The target is a leucine-rich repeat (LRR) protein from Pleionea mediterranea.

Target sequence: MAALNSSVMNEIILKDAKDNDFLELAGKAIGKISTDGSNAGITDAALAVVSQIVGLQELDLEWADRITDTGLGYLSDARSLRYLDISFCKGLTSAGIDKLKSKRPDLEIES

Starting minibinder: QAELTARIRRELEEAAAEVARELAAEGVEPSPSLTRFRNKRVFRERHPETYIQNPDLVKRLLREQ

Folding the sequences together gives this model.
């Protein structure tokens, strides 16, 4: 009997996501966070919490216009994370994205 | 609305076929998470205007695959 299926984890779909949605997930076992792309309410504060979400493998931050390279750097500590979508994030630079890639070569990033 | 949904489904199937070829060429074993992540990327590359105008619909249809 297999105990867990790591490729089929619980998924949360956030609509019009805010920082507090992420704060409430600290310590919880969530494998995937999807979003509707209405992510202007997300700041670096939400990203500081991501490493506390147990087993998080997929994170969709498309159009999170308020996150910066500083917040992106917090994600290097989210060691379960494997798939990160930061496409259309106006506050990010290629330098910040490349820095994360170098620290986390195991992480597949779309930008 | 039904015509748009049907078109996006077909385009997602085409993206999935492309991803399957990519993974085979890389020698990478597919998994549901990897496949879904790559399918979204390929769809966005091939149909950027459709994606930008319908991101939630595309994401919903991806979850149904």
């Amino acid at each position: 009997m297999a105990a867990l299926n790591s490729s089929v984890m619980n998924e949360i779909i956030l609509k019009d996501a805010k920082d507090n949605d992420f704060l409430e997930l600290a310590g919880k076992a969530i494998g995937k966070i999807s979003t509707d792309g209405s992510n202007a309410g997300i700041t670096d504060a939400a990203l500081a919490v991501v490493s506390q979400i147990v087993g998080l493998q997929e994170l969709d931050l498309e159009w999170a216009d308020r996150i910066t390279d500083t917040g992106l750097g917090y994600l290097s500590d989210a060691r379960s994370l494997r798939y990160l979508d930061i496409s259309f994030c106006k506050g990010l630079t290629s330098a910040g994205i490349d820095k994360l890639k170098s620290k986390r070569p195991d992480l597949e990033i779309e930008s | 609305q039904a015509e748009l949904t049907a078109r996006i489904r077909r385009e997602l199937e085409e993206a999935a076929a492309e991803v399957a070829r990519e993974l085979a060429a890389e020698g990478v074993e597919p998994s549901p998470s990897l496949t879904r992540f790559r399918n979204k990327r390929v769809f966005r590359e091939r149909h950027p205007e459709t994606y930008i105008q319908n991101p939630d619909l595309v994401k919903r249809l991806l979850r149904e695959q």

All structures and mutation effects here are computed predictions, not measurements.

## Design 1: K40E/R41D/R44A/Y51F

The binder's Lys40, Arg41 and Arg44 form salt bridges within a target patch of Glu62, Asp85 and Glu110, and its Tyr51 hydrogen-bonds to Glu62. What happens when those charges are reversed or removed and the tyrosine loses its hydroxyl?

Prediction: The modelled interaction gets much weaker, and no reliable pose emerges. Placing acids opposite acids probably turns attraction into repulsion.

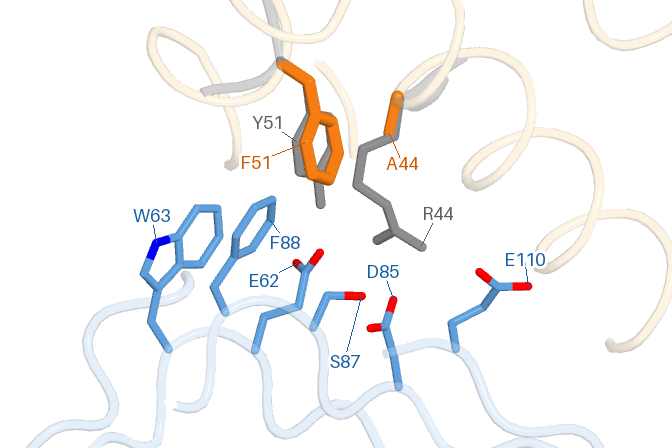
R44A/Y51F overlaid on the earlier pose, with old side chains gray, new ones orange and target residues, including Glu62, Asp85 and Phe88, blue. Each close-up shows one of several predicted models, with close polar atoms joined by dashes; a bond that most other predictions lack is treated as absent in the text.

## Design 2: L34M/R44M/P55S/K59E

On the binder, Leu34 rests against target Tyr83 and Pro55 against Trp63, while Arg44 and Lys59 both pair with target Glu62 and nearby acids. How does replacing them play out?

Prediction: This is expected to hurt badly. The binder cannot be placed with confidence, but the loss of positive charge is a plausible cause.

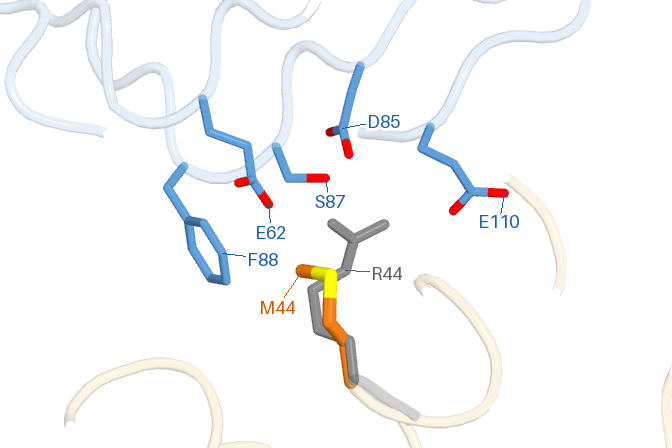
R44M overlaid on the earlier pose near target Glu62, Asp85 and Glu110.

## Design 3: R44P/Y51R/P55K/D56E

Binder Arg44 meets the acidic patch, Tyr51 and Pro55 touch target Trp63, and Asp56 grazes target Asp36. What if positive charge moves from position 44 to 51 and 55, and Asp56 is lengthened?

Prediction: The design greatly underperforms in silico, with no dependable pose. Proline cannot form the arginine's salt bridges and may also distort helix 2.

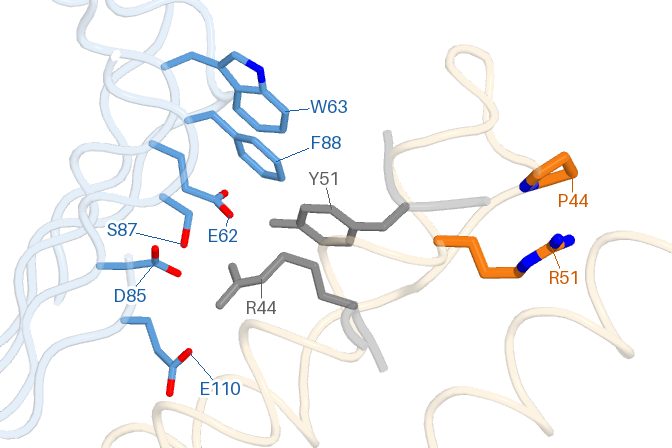
Y51R/R44P overlaid on the earlier pose near target Glu62, Trp63 and Phe88.

## Design 4: R41K/R44K/D56N/E64Q

Binder Arg41 pairs with target Glu110, and Arg44 with Glu62, Asp85 and Glu110. Binder Asp56 only brushes target Asp36, and Glu64 has no steady partner. What comes of turning these arginines into lysines and these acids into amides?

Prediction: The set is predicted to be beneficial and becomes the running best. Lys44 keeps its salt bridges, while Lys41 touches Glu110 without one. Asn56 contacts target Asp36 and hydrogen-bonds to the Gly37 backbone. Elsewhere, binder Arg60 pairs with Asp36 and Phe37 reaches target Ile109, though Lys59 loses its bridge to Glu62. Removing a negative charge beside Asp36 may help, but no mutation is tested alone.

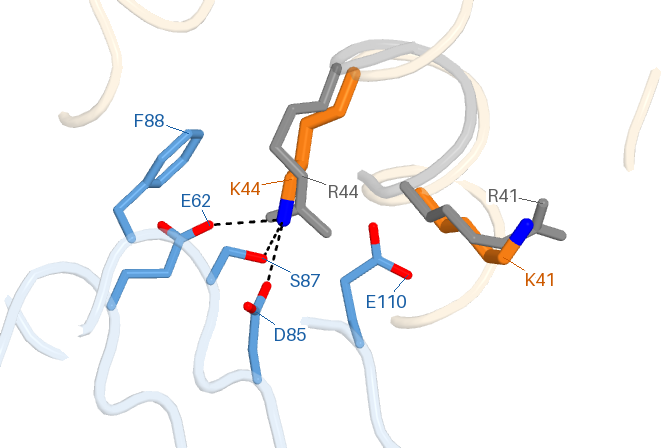
R44K/R41K beside target Glu62, Asp85 and Glu110.

## Design 5: L34F/R36E/R38K/K40M

In the running best, Leu34 touches target Tyr83. Arg36 pairs with target Glu11 and Glu58, Arg38 with Glu108, and Lys40 with Asp60, Glu62 and Asp85. How does rewriting this stretch of helix 2 fare?

Prediction: Predicted binding is much weaker. Phe34 still touches Tyr83, but Lys38 and Met40 make no lasting contact. Glu36 pairs with target Lys32 yet sits near the like-charged Glu58. That bridge, and one gained between binder Lys41 and target Glu110, apparently cannot offset the losses.

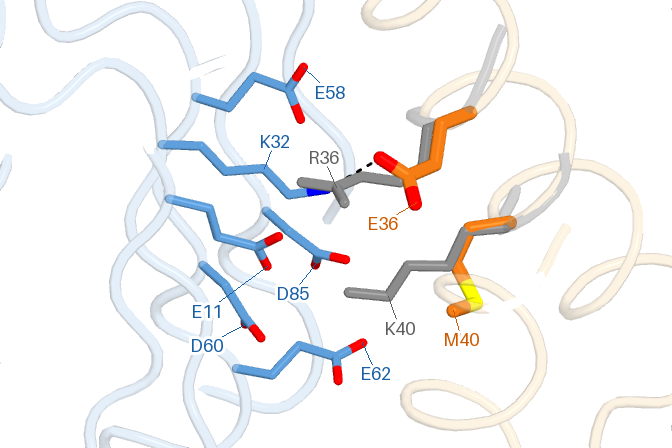
R36E/K40M beside target Lys32, Glu58, Asp60 and Glu62.

## Design 6: F37L/Y51F/N56H/R60M

Binder Phe37 lies across target Tyr83, Leu84 and Glu108 through Glu110. Binder Tyr51 meets target Glu62, Trp63 and Phe88, while Asn56 and Arg60 engage target Asp36. What follows from trimming both aromatics and changing the Asp36 partners?

Prediction: The combination is predicted to be strongly deleterious. Leu37 reaches only Tyr83 and Glu108, Phe51 loses the Glu62 hydrogen bond and the Trp63 contact, and Met60 lets go of Asp36. Poorer coverage of the target's surface probably contributes.

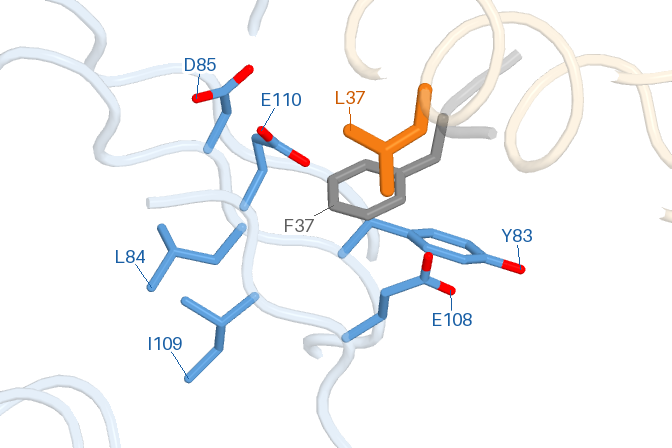
F37L beside target Tyr83, Leu84, Glu108 and Ile109.

## Design 7: F37V/R38D/K40N/K59H

Binder Phe37 spans the target strands carrying Tyr83 and Glu108. Binder Arg38 pairs with Glu108, and Lys40 and Lys59 share target Asp60. What do a smaller residue at 37 and less positive charge do?

Prediction: Modelled binding falls sharply, leaving the pose uncertain. Valine probably covers less surface, and Asp38 may repel Glu108.

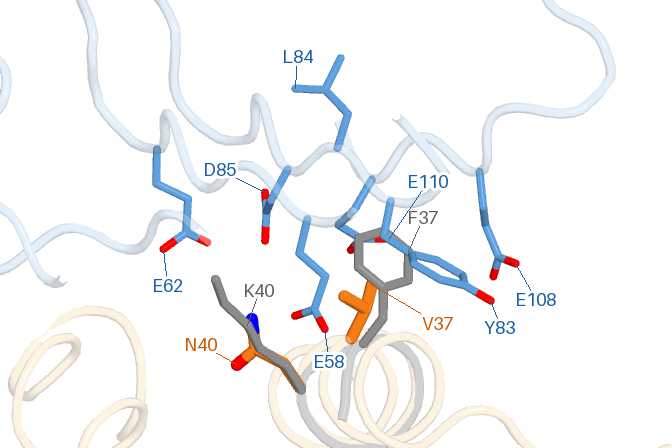
F37V/K40N overlaid on the earlier pose near target Glu62, Tyr83 and Asp85.

## Design 8: L34V/R38Y/K44H/R63K

Binder Leu34 meets target Tyr83, Arg38 meets Glu108, Lys44 the acidic patch, and Arg63 both Ile13 and Ser34. How does the interface respond to replacing these binder residues?

Prediction: The changes are expected to hurt greatly, and no trustworthy pose results. Tyrosine and a mostly neutral histidine are likely poor substitutes in salt bridges.

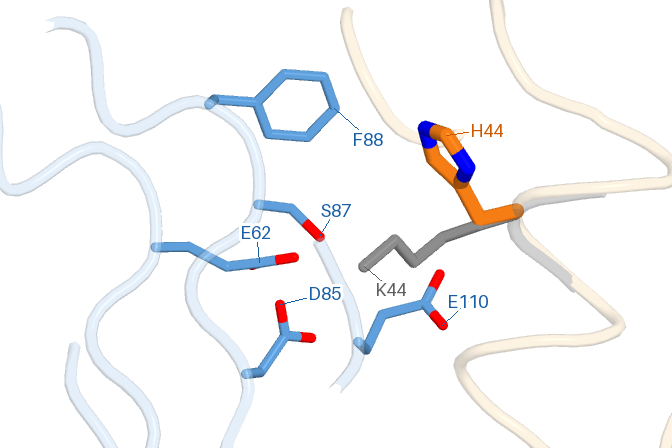
K44H overlaid on the earlier pose near target Glu62, Asp85 and Glu110.

## Design 9: F37L/R38I/K41Y/N56A

Binder Phe37, Arg38 and Lys41 line the target strand from Glu108 to Glu110, while Asn56 touches target Asp36 and Gly37. What does a less polar surface do here?

Prediction: It underperforms by a wide margin in silico. With no clear pose, lost polar contacts and the missing Phe37 ring are only plausible explanations.

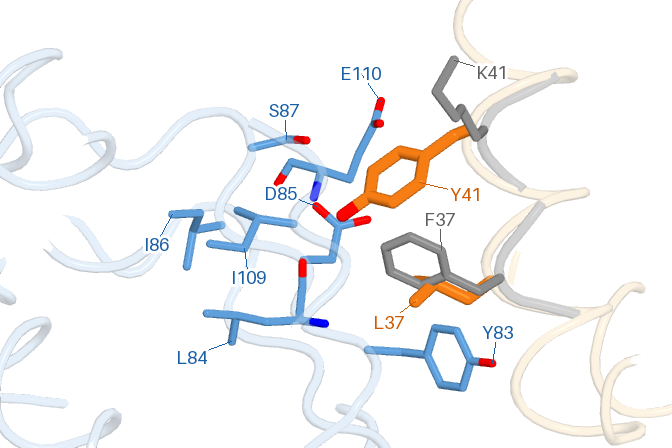
F37L/K41Y overlaid on the earlier pose near target Tyr83, Asp85 and Glu110.

## Design 10: R38V/K41L/I52F/R60E

Binder Arg38 and Arg60 pair with target Glu108 and Asp36, respectively, while Lys41 touches target Glu110 and Ile52 touches Phe88. What if those positive charges go and position 52 gains a ring?

Prediction: The computed interaction is far weaker, and the binder's placement is unresolved. It has probably lost too much attraction to the target's acids.

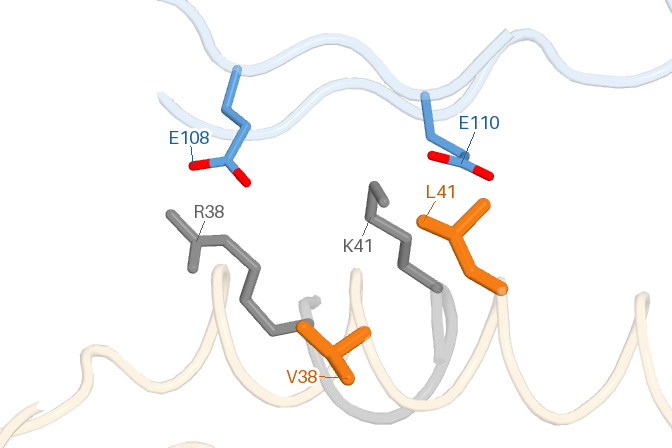
R38V/K41L overlaid on the earlier pose near target Glu108 and Glu110.

## Design 11: Q1D/V28R/T35L/P48L

The binder's Gln1 and Val28 sit in loops, Thr35 in helix 2 and Pro48 in helix 3. None holds a steady target contact. What does changing them do?

Prediction: The design outperforms the running best in silico and takes its place. Arg28 forms a salt bridge with target Glu108, and Leu48 settles against target Phe88. Asp1 and Leu35 stay uninvolved, and binder Arg60 loses its bridge to Asp36. The gain plausibly comes from widening the interface with matching chemistry: a base beside an acid, and a hydrophobic side chain beside a ring.

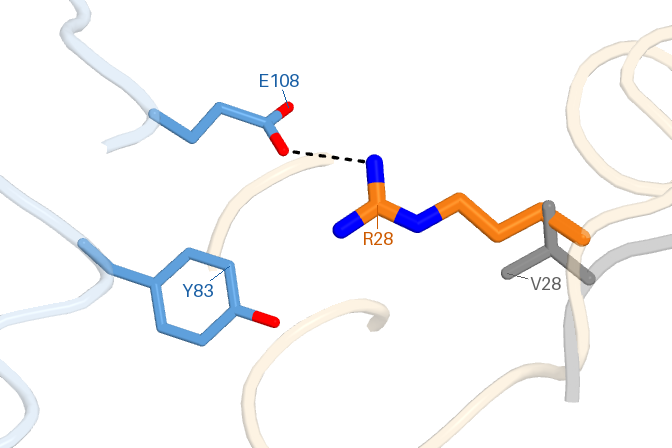
V28R beside target Tyr83 and Glu108.

## Design 12: L34F/R36E/K41Y/K44F

Binder Leu34 and Lys41 touch target Tyr83 and Glu110, respectively. Binder Arg36 pairs with Glu11 and Glu58, and Lys44 with the acidic patch. How do aromatics and an acid fare in their places?

Prediction: They are predicted to be highly deleterious, with no settled pose. Phe44 cannot balance the surrounding acids, and Glu36 may again face Glu58.

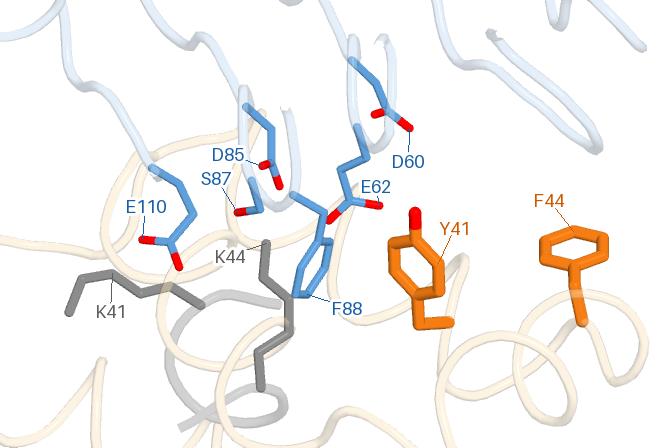
K44F/K41Y overlaid on the earlier pose near target Glu62, Asp85 and Glu110.

## Design 13: F37L/R38P/Y51I/I52V

Binder Phe37 and Arg38 both contact target Glu108. Binder Tyr51 lies against Glu62, Trp63 and Phe88, and Ile52 just reaches Phe88. What happens when these side chains shrink?

Prediction: Predicted binding drops steeply, and the pose is unclear. Losing both rings probably costs packing, and Pro38 may kink helix 2.

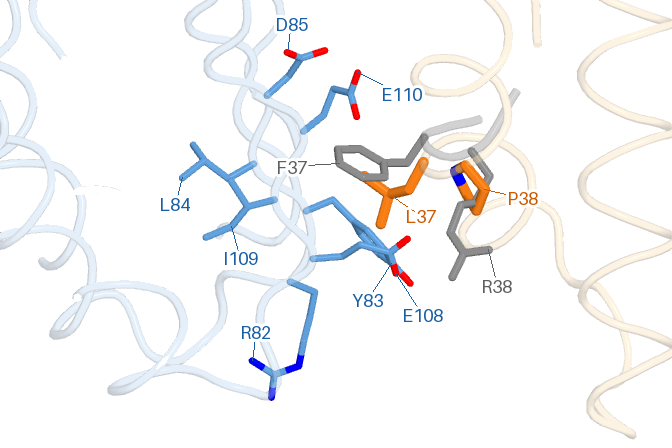
F37L/R38P overlaid on the earlier pose near target Tyr83, Glu108 and Glu110.

## Design 14: E29R/N39Q/K41R/N56D

Binder Glu29 and Asn39 lack steady partners, Lys41 touches target Glu110, and Asn56 hydrogen-bonds to target Asp36. What if the first two change and the others revert to their starting identities?

Prediction: The set is predicted to be roughly neutral, so the running best stays. Arg29 and Gln39 find no partner, and Arg41 still touches Glu110. Asp56 sits near the like-charged Asp36 but hydrogen-bonds to the target's Gly37 backbone, perhaps compensating. Binder Arg36 also loses its bridge to Glu11.

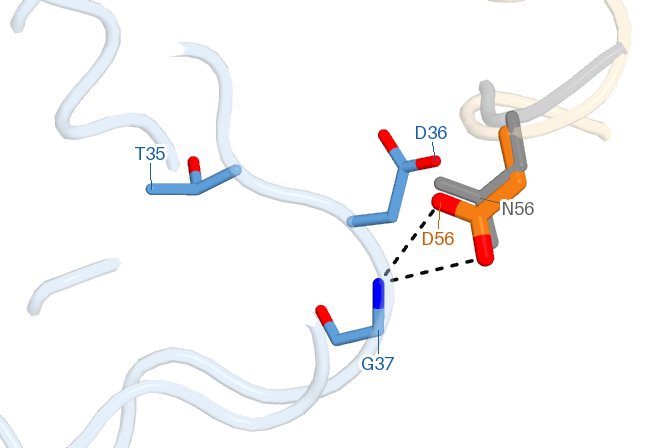
N56D beside target Thr35, Asp36 and Gly37.

## Design 15: S31R/K44E/L48E/N56D

Binder Ser31 skims target Tyr83, Lys44 meets the acidic patch, Leu48 touches Phe88, and Asn56 bonds to Asp36. What comes of an arginine at 31 and acids at the rest?

Prediction: The modelled interaction weakens drastically, with no convincing pose. Asp56 is tolerated in design 14, so repulsion at Glu44 and lost hydrophobic contact at 48 are likelier causes.

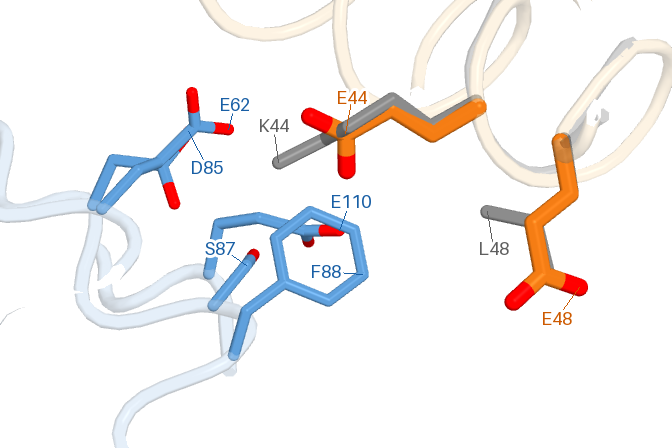
K44E/L48E overlaid on the earlier pose near target Glu62, Asp85 and Phe88.

## Design 16: L34M/R36K/L48M/R63K

Binder Leu34, Leu48 and Arg63 touch target Tyr83, Phe88 and Ile13, respectively, and Arg36 bridges target Glu11 and Glu58. How do chemically similar replacements fare?

Prediction: They are expected to hurt considerably. Both methionines keep their partners and Lys63 pairs with Glu11, but Lys36 holds no steady contact. Binder Arg38 and Asn56 also lose packing against Glu108 and Asp36. Position 36 may need arginine's reach as well as its charge.

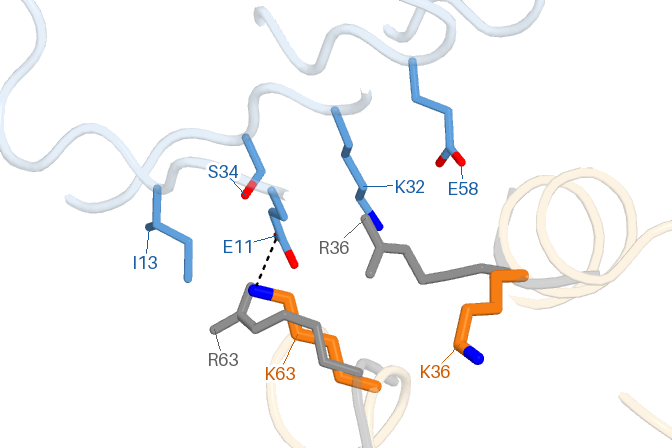
R63K/R36K beside target Glu11, Ile13 and Glu58.

## Design 17: R28M/S33K/L34E/F37R

Binder Arg28 pairs with target Glu108, while Ser33, Leu34 and Phe37 gather around target Tyr83. What if that cluster becomes charged and position 28 neutral?

Prediction: The design falls far behind in silico, and its pose shifts. Arg37 pairs with target Glu58 and Glu108, and Lys33 reaches target Met9. However, Met28 and Glu34 have no steady partners, and binder Arg36 and Arg38 lose their bridges to Glu58 and Glu108. Arg37 seems to take over existing partners while giving up most of the ring's packing.

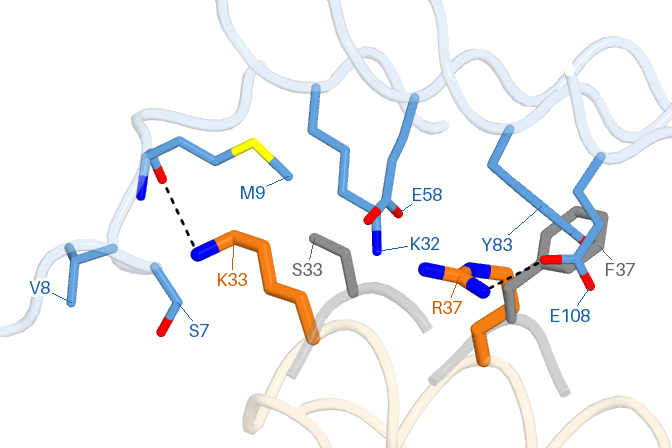
F37R/S33K beside target Met9, Glu58, Tyr83 and Glu108.

## What this target wants

The overall best is design 11, which carries R41K/R44K/D56N/E64Q and Q1D/V28R/T35L/P48L. Its modelled interface is confident, and its predicted binding is much stronger than the starting design's.

Final sequence: DAELTARIRRELEEAAAEVARELAAEGREPSPSLLRFRNKKVFKERHLETYIQNPNLVKRLLRQQ

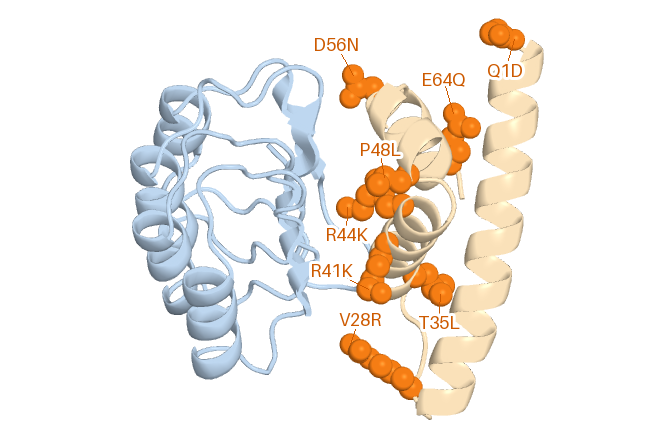
The final complex, with the target pale blue, the binder pale orange and side chains that differ from the start as orange spheres.

Since mutations always come in groups, individual preferences are inferences. Above all, the predictions favor positive binder residues facing the target's acids: Arg36 at Glu11 and Glu58, Arg28 and Arg38 at Glu108, Lys40 and Lys59 around Asp60, and lysine or arginine at 44 among Glu62, Asp85 and Glu110. Position 41 also appears to accept either.

They also favor broad packing on the target's aromatics: binder Leu34 and Phe37 at Tyr83, Leu48 at Phe88, and Tyr51 at Trp63 and Phe88, with its hydrogen bond to Glu62. The predictions argue against acidic or uncharged replacements at the central salt bridges, smaller side chains at 37 and 51, prolines within helix 2, and assuming that lysine can always stand in for arginine.